Mutating a nanobody against odorant-binding protein 28a

Our target is general odorant-binding protein 28a from Drosophila melanogaster: FDEKEALAKLMESAESCMPEVGATDADLQEMVKKQPASTYAGKCLRACVMKNIGILDANGKLDTEAGHEKAKQYTGNDPAKLKIALEIGDTCAAITVPDDHCEAAEAYGTCFRGEAKKHGLL

Our starting nanobody, numbered sequentially along the chain, is: QVQLQESGGGLVQAGGSLRLSCAASGFDIEYYNMGWYRQAPGKEREFVAAITLLGDTKYADSVKGRFTISRDNAKNTVYLQMNSLKPEDTAVYYCAASLPRRPDNPSYWGQGTQVTVSS

A model of the two together, with the target as the first chain:
Amino acid sequence: FDEKEALAKLMESAESCMPEVGATDADLQEMVKKQPASTYAGKCLRACVMKNIGILDANGKLDTEAGHEKAKQYTGNDPAKLKIALEIGDTCAAITVPDDHCEAAEAYGTCFRGEAKKHGLL
Amino acid sequence: QVQLQESGGGLVQAGGSLRLSCAASGFDIEYYNMGWYRQAPGKEREFVAAITLLGDTKYADSVKGRFTISRDNAKNTVYLQMNSLKPEDTAVYYCAASLPRRPDNPSYWGQGTQVTVSS
């Protein structure tokens, strides 16, 4: 696992998504800084990126199996971090989200940020 | 407010060295490819050097072996070390930040810093 390569792939996906959803550089900055989305276009940016990396399905719901694969990829050198990432993923996959894919992505993001704070990761 | 601020320019004799700095505020350079460009009087702006967010570097043929680009993401700063300077290197030097898929259309530009190389 190469953290720089993962970041580069994430940024390429975000850049590809920006014109599709009408997101601005400010929306991108909110996302990379792990801040709540302040615009609807910013929420749609997150949904587009999550779909591109494969953790949202076509209905805007978290794909639990894809989420477990991402957790393994991003925590591969720390078993304690993997356990926490899997717990956060399972917890957040179980929440109720709006039907609107953009609102759903932000709801998942809020869950991820809140669970990360509970575990001292934020 | 997003800003790129260059510094380190000035007057130097041929054969000398300068180190340019470009400090970013309002965004994190960690997410961007960073580059240096220059524009001499009466000429079009030209590419000098770039460094990707992965750390890969690229240089114009005219500066290879003499200039080195580097980045320090913790200081939110990119540098251009310029050695063996020639009068032909005289220009205003600009820092720029680009998203990876838009190398020809930077998101942010600095104001520029003058470099003058005398005989």

Every structure and binding effect here is computed rather than measured, and could be mistaken.

1. We begin with Y31F/P100L/P103V, which is predicted to leave the binder about on par with our baseline, the starting design. In CDR1, position 31 rests against target L7, M11 and V32 with or without its hydroxyl. In CDR3, L100 settles onto target M11, E12 and E15, which proline only grazes, while position 103 has no lasting partner. Binder R102 gains a salt bridge to target D25, but CDR2 loses some packing, so the changes may cancel. We keep the starting design.

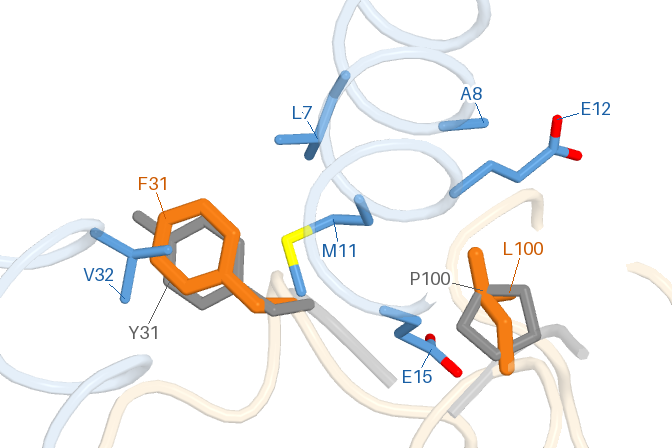
Y31F/P100L, with old side chains gray, new ones orange, and target L7, A8, M11, E12, E15 and V32 blue. Throughout, dashed lines are the polar contacts of just the one model drawn; some don't hold up in repeat predictions, and the text doesn't count them.

2. The E30V/L54S/L99K variant's modelled grip is far looser than the baseline's. Originally, binder E30 touches target L7, binder L54 lies along target K4, E5 and A8, and binder L99 meets target E15 and L28. The variant has no reliable placement. Burying a charged lysine beside the target's leucine could be costly, though that mutation isn't tested alone.

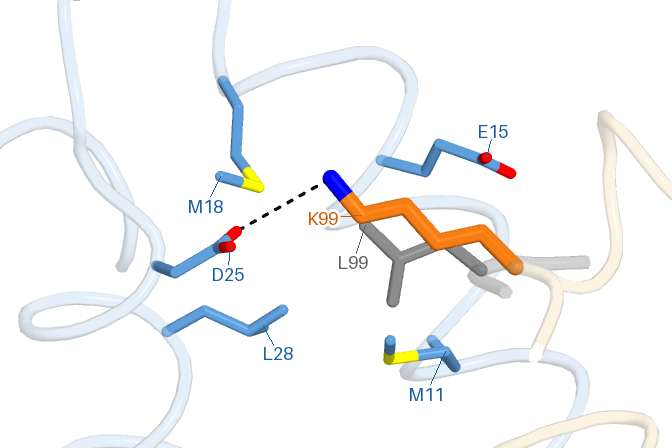
L99K beside target M11, E15, M18, D25 and L28.

3. With P100L/R101L/S107R, the binder is expected to bind far less readily. In the baseline's CDR3, R101 lies against target E12 and E15, an acidic patch that should suit arginine, and S107 just brushes target D25. No dependable structure emerges, so we cannot trace the loss to a particular contact.

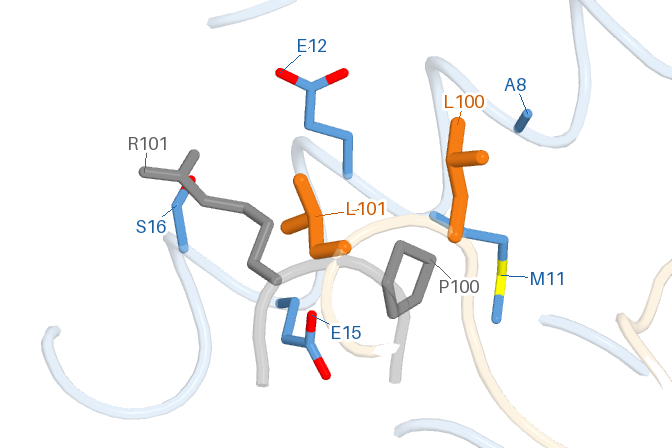
P100L/R101L beside target M11, E12, E15 and S16.

4. Against the baseline, E30S/L53F/P100L is computed to be worse. Serine shortens a side chain touching target L7, while phenylalanine adds bulk in CDR2, where leucine meets target L7 and A8. The fit along this helix may suffer, but the variant's position is too uncertain to tell.

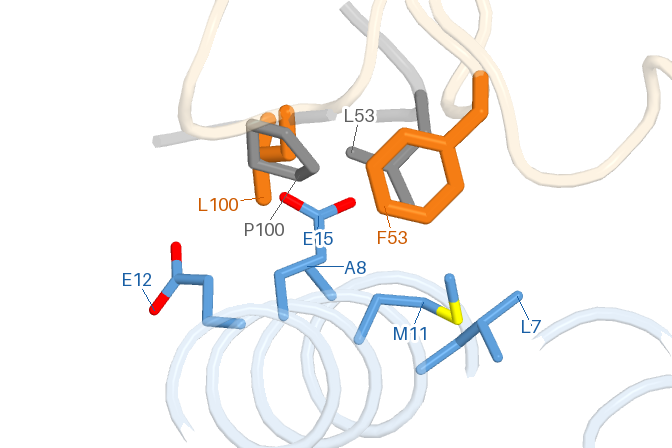
L53F/P100L beside target L7, A8, M11, E12 and E15.

5. For binding the target, Y31F/L53F/P100L is predicted to be roughly level with the baseline. Binder F53 extends to target M11 and binder D28 pairs with target K33, but positions 30 and 31 let go of target L7, and position 54 loses target E5 and A8. So L53F/P100L can be tolerated, suggesting that the previous result depends on position 30 or 31.

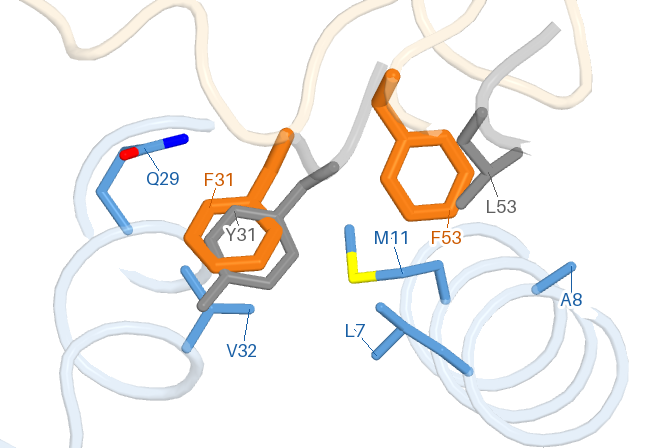
Y31F/L53F beside target L7, A8, M11, Q29 and V32.

6. The predicted hold of G26Q/R102H/Y108K is looser than the baseline's. Binder G26 and Y108 originally skim target K33 and D25, respectively, and binder R102 has a backbone hydrogen bond with target E15. Histidine could in principle keep such a bond, and without a trustworthy structure the cause stays open.

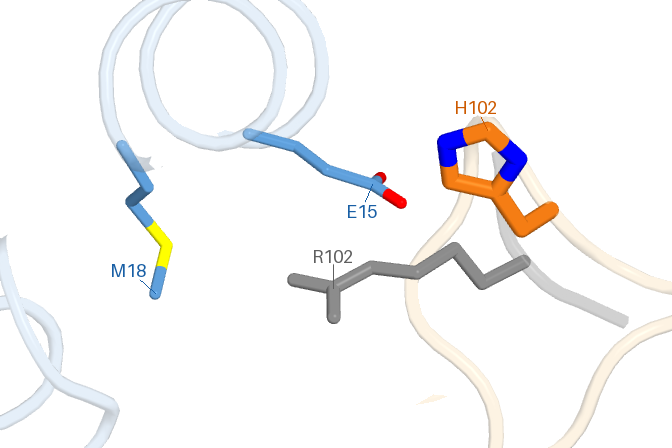
R102H beside target E15 and M18.

7. Given G26Q/Y32H/Y108K, the binder is modelled as binding much less readily. This shares G26Q/Y108K with variant 6, but alters the tyrosine that hydrogen-bonds to target Q29 instead of position 102. The shorter histidine might not span that gap, although we have no credible arrangement in which to check.

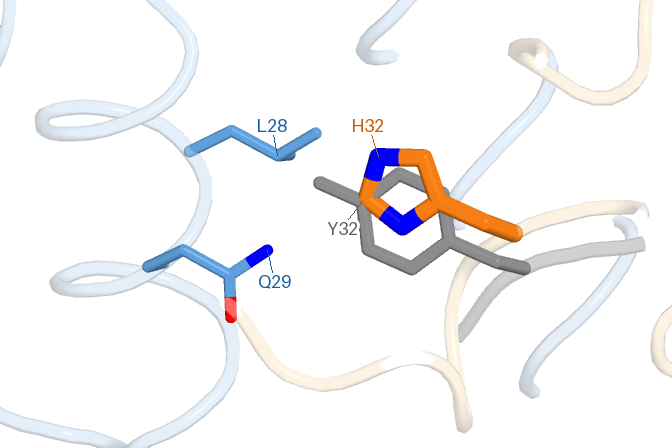
Y32H beside target L28 and Q29.

8. Next, L54D/R101N/R102H comes out far worse than the baseline in the prediction. It removes the CDR3 arginines near target E15 and puts a carboxylate where leucine touches target E5. Poorer charge matching with this acidic helix is a reasonable guess, but the new contacts cannot be assigned.

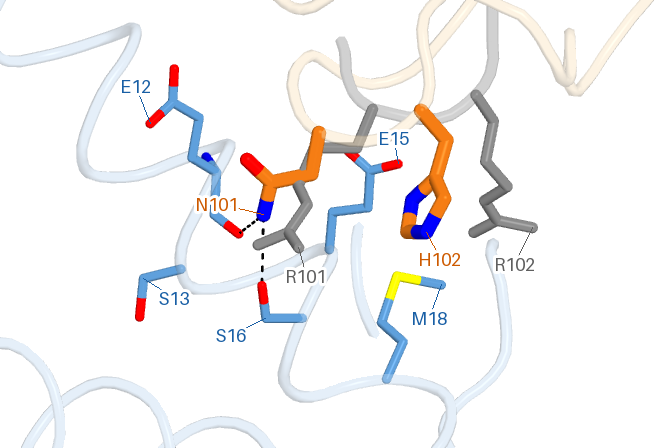
R101N/R102H beside target E12, E15, S16 and M18.

9. In predicted binding, L53Y/L99A/R102N makes the binder far inferior to the baseline. Tyrosine brings a large, polar-tipped ring toward target L7 and A8, alanine lacks leucine's reach toward target L28, and asparagine replaces an arginine beside target E15. Disrupted hydrophobic packing may contribute, though the complex is too poorly defined to show it.

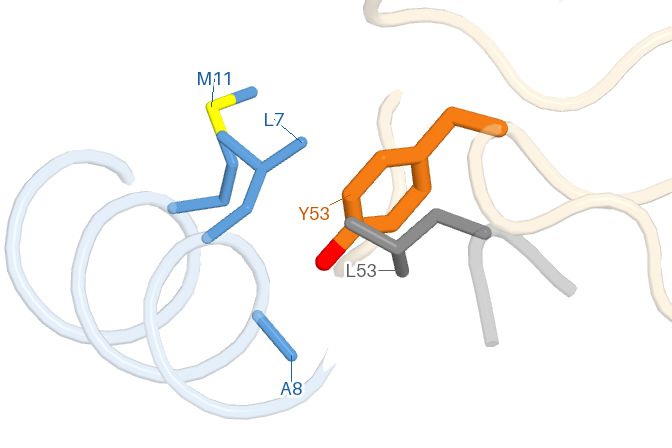
L53Y beside target L7, A8 and M11.

10. The Y31F/L53I/S107R variant's computed grip is far tighter than before. Where serine hardly reaches target D25, the long, positive R107 forms a salt bridge. Binder F31 keeps its hydrophobic partners, binder I53 trades target L7 for M11, and binder P100 also closes onto that methionine. Charge pairing and snugger packing may both help, but no mutation earns sole credit, and S107R also appears in the unsuccessful variant 3. This becomes our baseline.

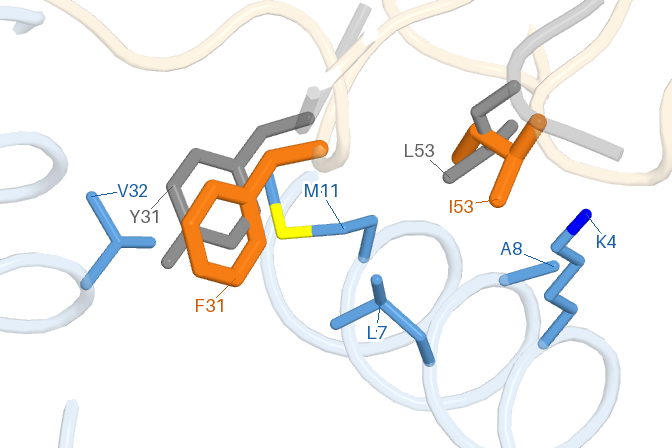
Y31F/L53I beside target L7, A8, M11 and V32.

11. Carrying I29A/P100L/R107S, the binder is predicted to engage far less readily. Restoring serine reduces the salt bridge with target D25 to a hydrogen bond. Binder L100 leaves proline's place on target M11 and reaches A8, while binder I53 loses both of those residues. Either loss could matter. Position 29 has no stable target contact before or after, so any effect there is probably indirect.

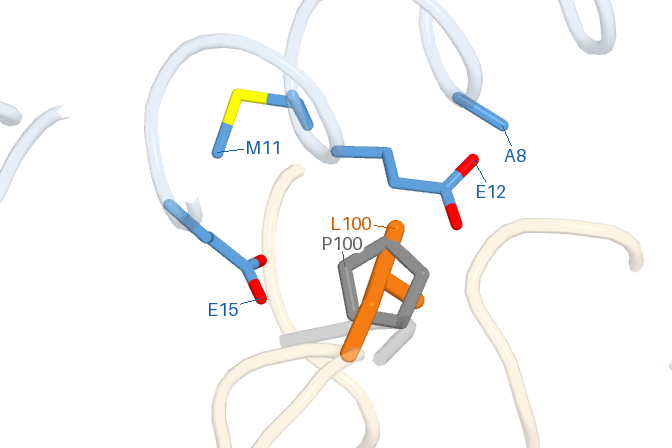
P100L beside target A8, M11, E12 and E15.

12. Compared with the baseline, E30V/F31Y/R101Q is modelled as far worse. Positions 30 and 31 normally cover target L7, and binder R101 lies along target E12 and E15 while hydrogen-bonding to S16. Glutamine is shorter and uncharged, and tyrosine returns a hydroxyl to a greasy patch, but no convincing structure tells us which change matters.

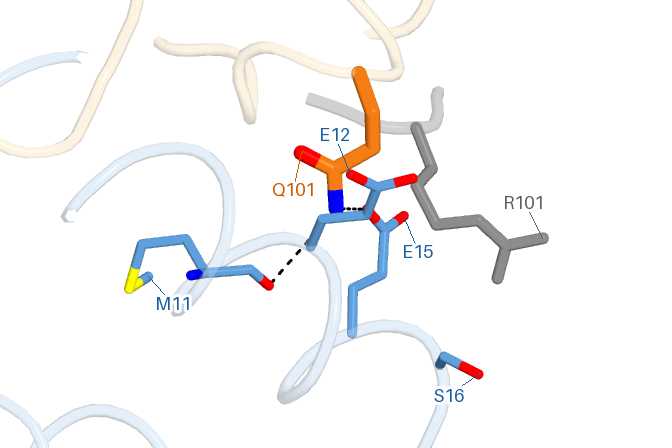
R101Q beside target M11, E12, E15 and S16.

13. As a binder, Y32T/P100K/R101T is expected to be greatly inferior to the baseline. Short threonines replace the residues that hydrogen-bond to target Q29 and S16, and flexible lysine replaces the proline against target M11 and E12. Reach and loop rigidity may both suffer, though the new placement is doubtful.

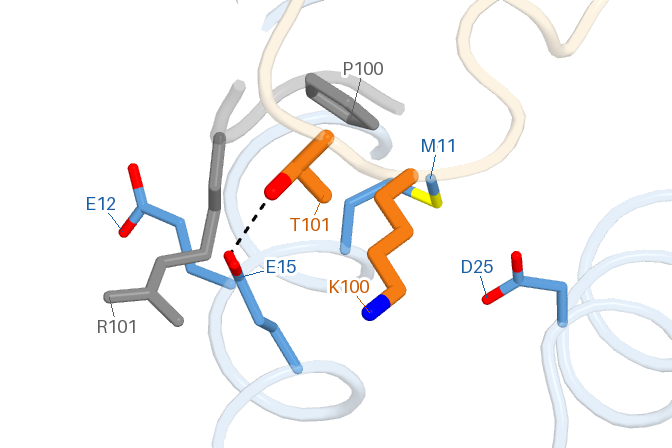
P100K/R101T, with the old binder laid onto the new pose, beside target M11, E12, E15 and D25.

14. With G55D/R101K/R102S, the predicted grip is slightly tighter. Binder G55 has no regular partner, whereas D55 makes a salt bridge with target K4. Binder K101 preserves arginine's contacts, and binder S102 keeps the backbone hydrogen bond to target E15 while adding another through its side chain. These polar additions plausibly explain the small gain, and we carry all three mutations forward.

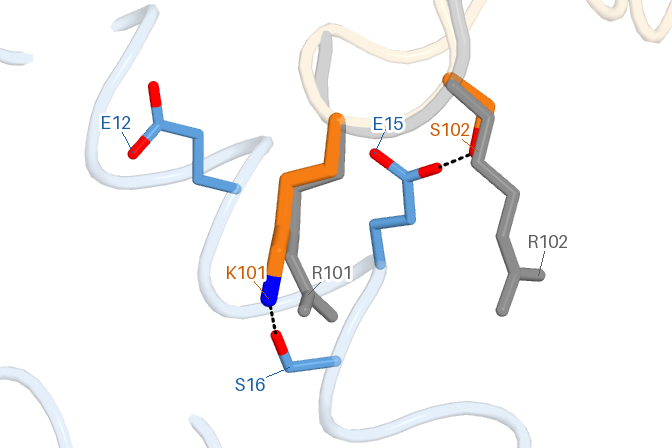
R101K/R102S beside target E12, E15 and S16.

15. After L99N/S102H/Y108W, the binder is computed to bind far less readily. Polar N99 gives up leucine's contact with target L28, H102 moves from target E15 to E12, and position 108 switches from target Q29 to D25. The whole binder shifts, drawing its F31 and I53 off target M11. The new hydrogen bonds apparently cannot make up for the lost hydrophobic fit.

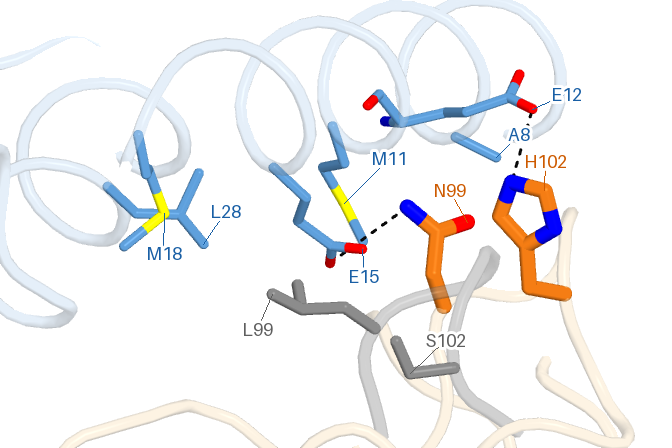
L99N/S102H beside target M11, E12, E15, M18 and L28.

16. Set against the baseline, S102R/P103R/R107S is predicted to be worse. Binder R102 forms a salt bridge with target E15, but R103, like the proline before it, finds no lasting partner. Meanwhile, position 107 loses its bridge to target D25, and binder K101 its hydrogen bond to target S16. Where positive charge sits seems to matter more than how much there is.

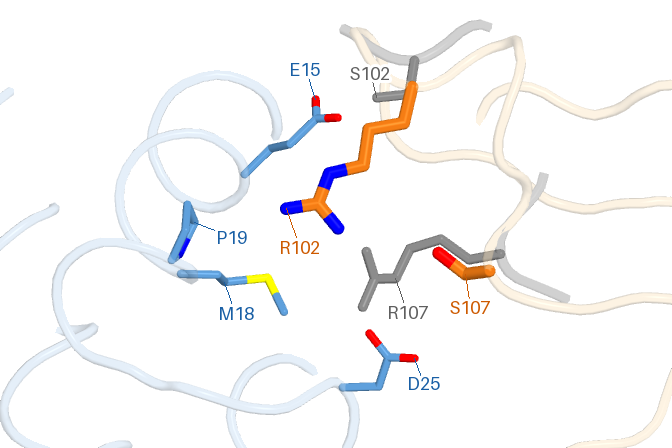
S102R/R107S beside target E15, M18, P19 and D25.

17. For modelled binding, I53L/K101L/N105R leaves the binder about even with the baseline, which we retain. Binder L53 keeps target A8 and M11 but misses L7, which isoleucine reaches in the current baseline. Binder L101 still lies along target E12 and E15 with the backbone hydrogen bond intact, and position 105 stays unengaged. Position 101 may therefore not need a charge, although R105 could be compensating from a distance.

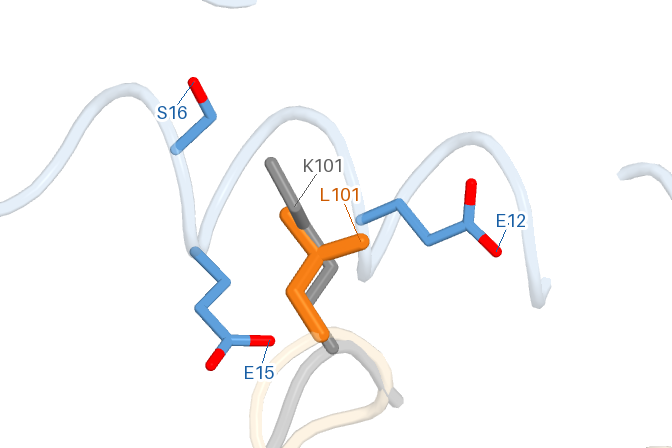
K101L beside target E12, E15 and S16.

18. The E30I/L54T/K58N variant's expected hold is tighter than the baseline's. Isoleucine replaces a charged side chain against target L7, a more natural match for leucine. The smaller T54 keeps target K4 but releases E5, and binder D55 now nestles against that lysine as well as pairing with it. Position 58 makes no consistent contact either way. The gain could come from either loop, and we adopt all three mutations.

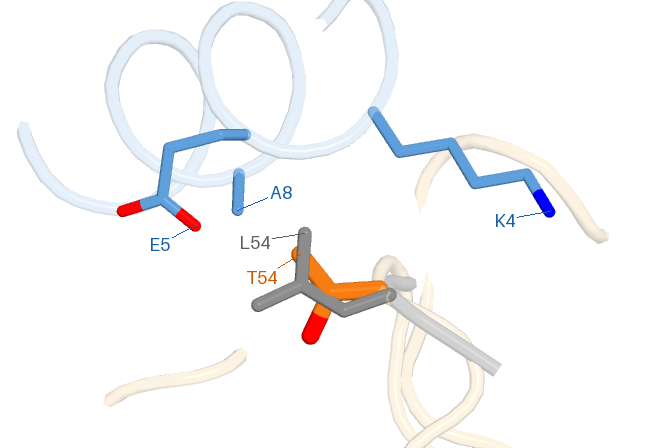
L54T beside target K4, E5 and A8.

19. Bearing F31M/Y32T/P100S, the binder is predicted to bind much less readily. Binder M31 retains target V32 but loses the ring's contacts with L7 and M11, and binder T32 no longer reaches target Q29. Binder S100 exchanges proline's packing on target M11 and E12 for a hydrogen bond to E15. Together, these mutations seem to hollow out the centre of the interface, and the baseline stands.

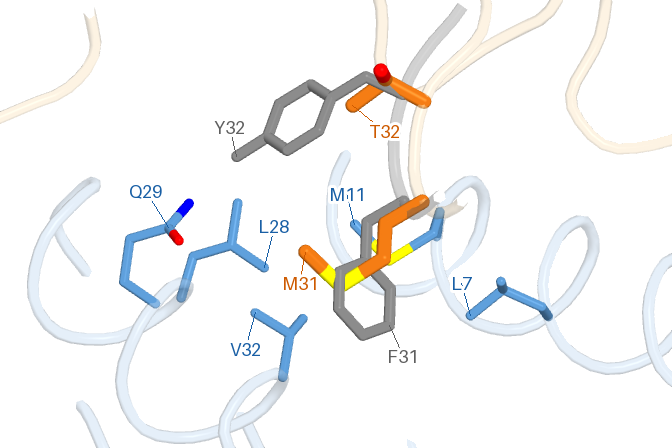
F31M/Y32T beside target L7, M11, L28, Q29 and V32.

Our best design is therefore variant 18, which carries E30I/Y31F/L53I/L54T/G55D/K58N/R101K/R102S/S107R. It has a confidently modelled interface and is predicted to bind far better than the start. Here is its sequence: QVQLQESGGGLVQAGGSLRLSCAASGFDIIFYNMGWYRQAPGKEREFVAAITITDDTNYADSVKGRFTISRDNAKNTVYLQMNSLKPEDTAVYYCAASLPKSPDNPRYWGQGTQVTVSS

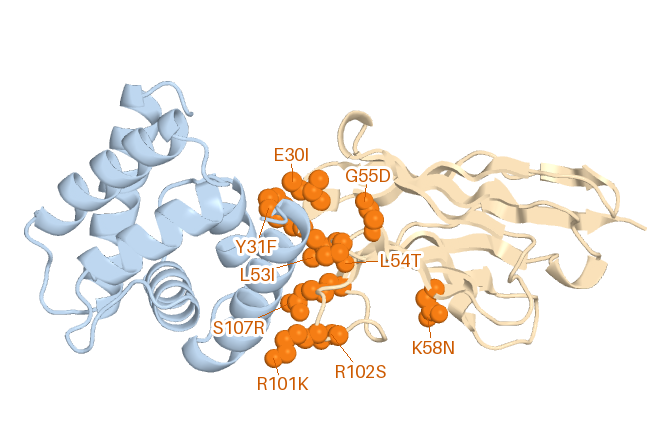
The final complex, with the target pale blue, the binder pale orange and side chains that differ from the start as orange spheres.

So what does this target want? The predictions favor a hydrophobic centre against its helices. Binder I30, F31, I53 and P100 together cover target L7, A8, M11 and V32, while binder L99 reaches target L28. An aromatic ring at 31 and a sizeable nonpolar side chain at 53 appear to suit this surface.

Around that centre, they favor well-placed polar partners: arginine at 107 for target D25, aspartate at 55 for target K4, and tyrosine at 32 for target Q29. Binder positions 101 and 102 hold target E15 through backbone hydrogen bonds. Arginine, lysine or, in one setting, leucine can serve at 101, while serine at 102 adds a bond of its own.

The predictions argue against small or polar residues at 99, shortening Y32, removing the ring at 31, giving up R107, or adding charge without a partner at the cost of an existing pair. Because the mutations always come in groups, each of these preferences remains an inference.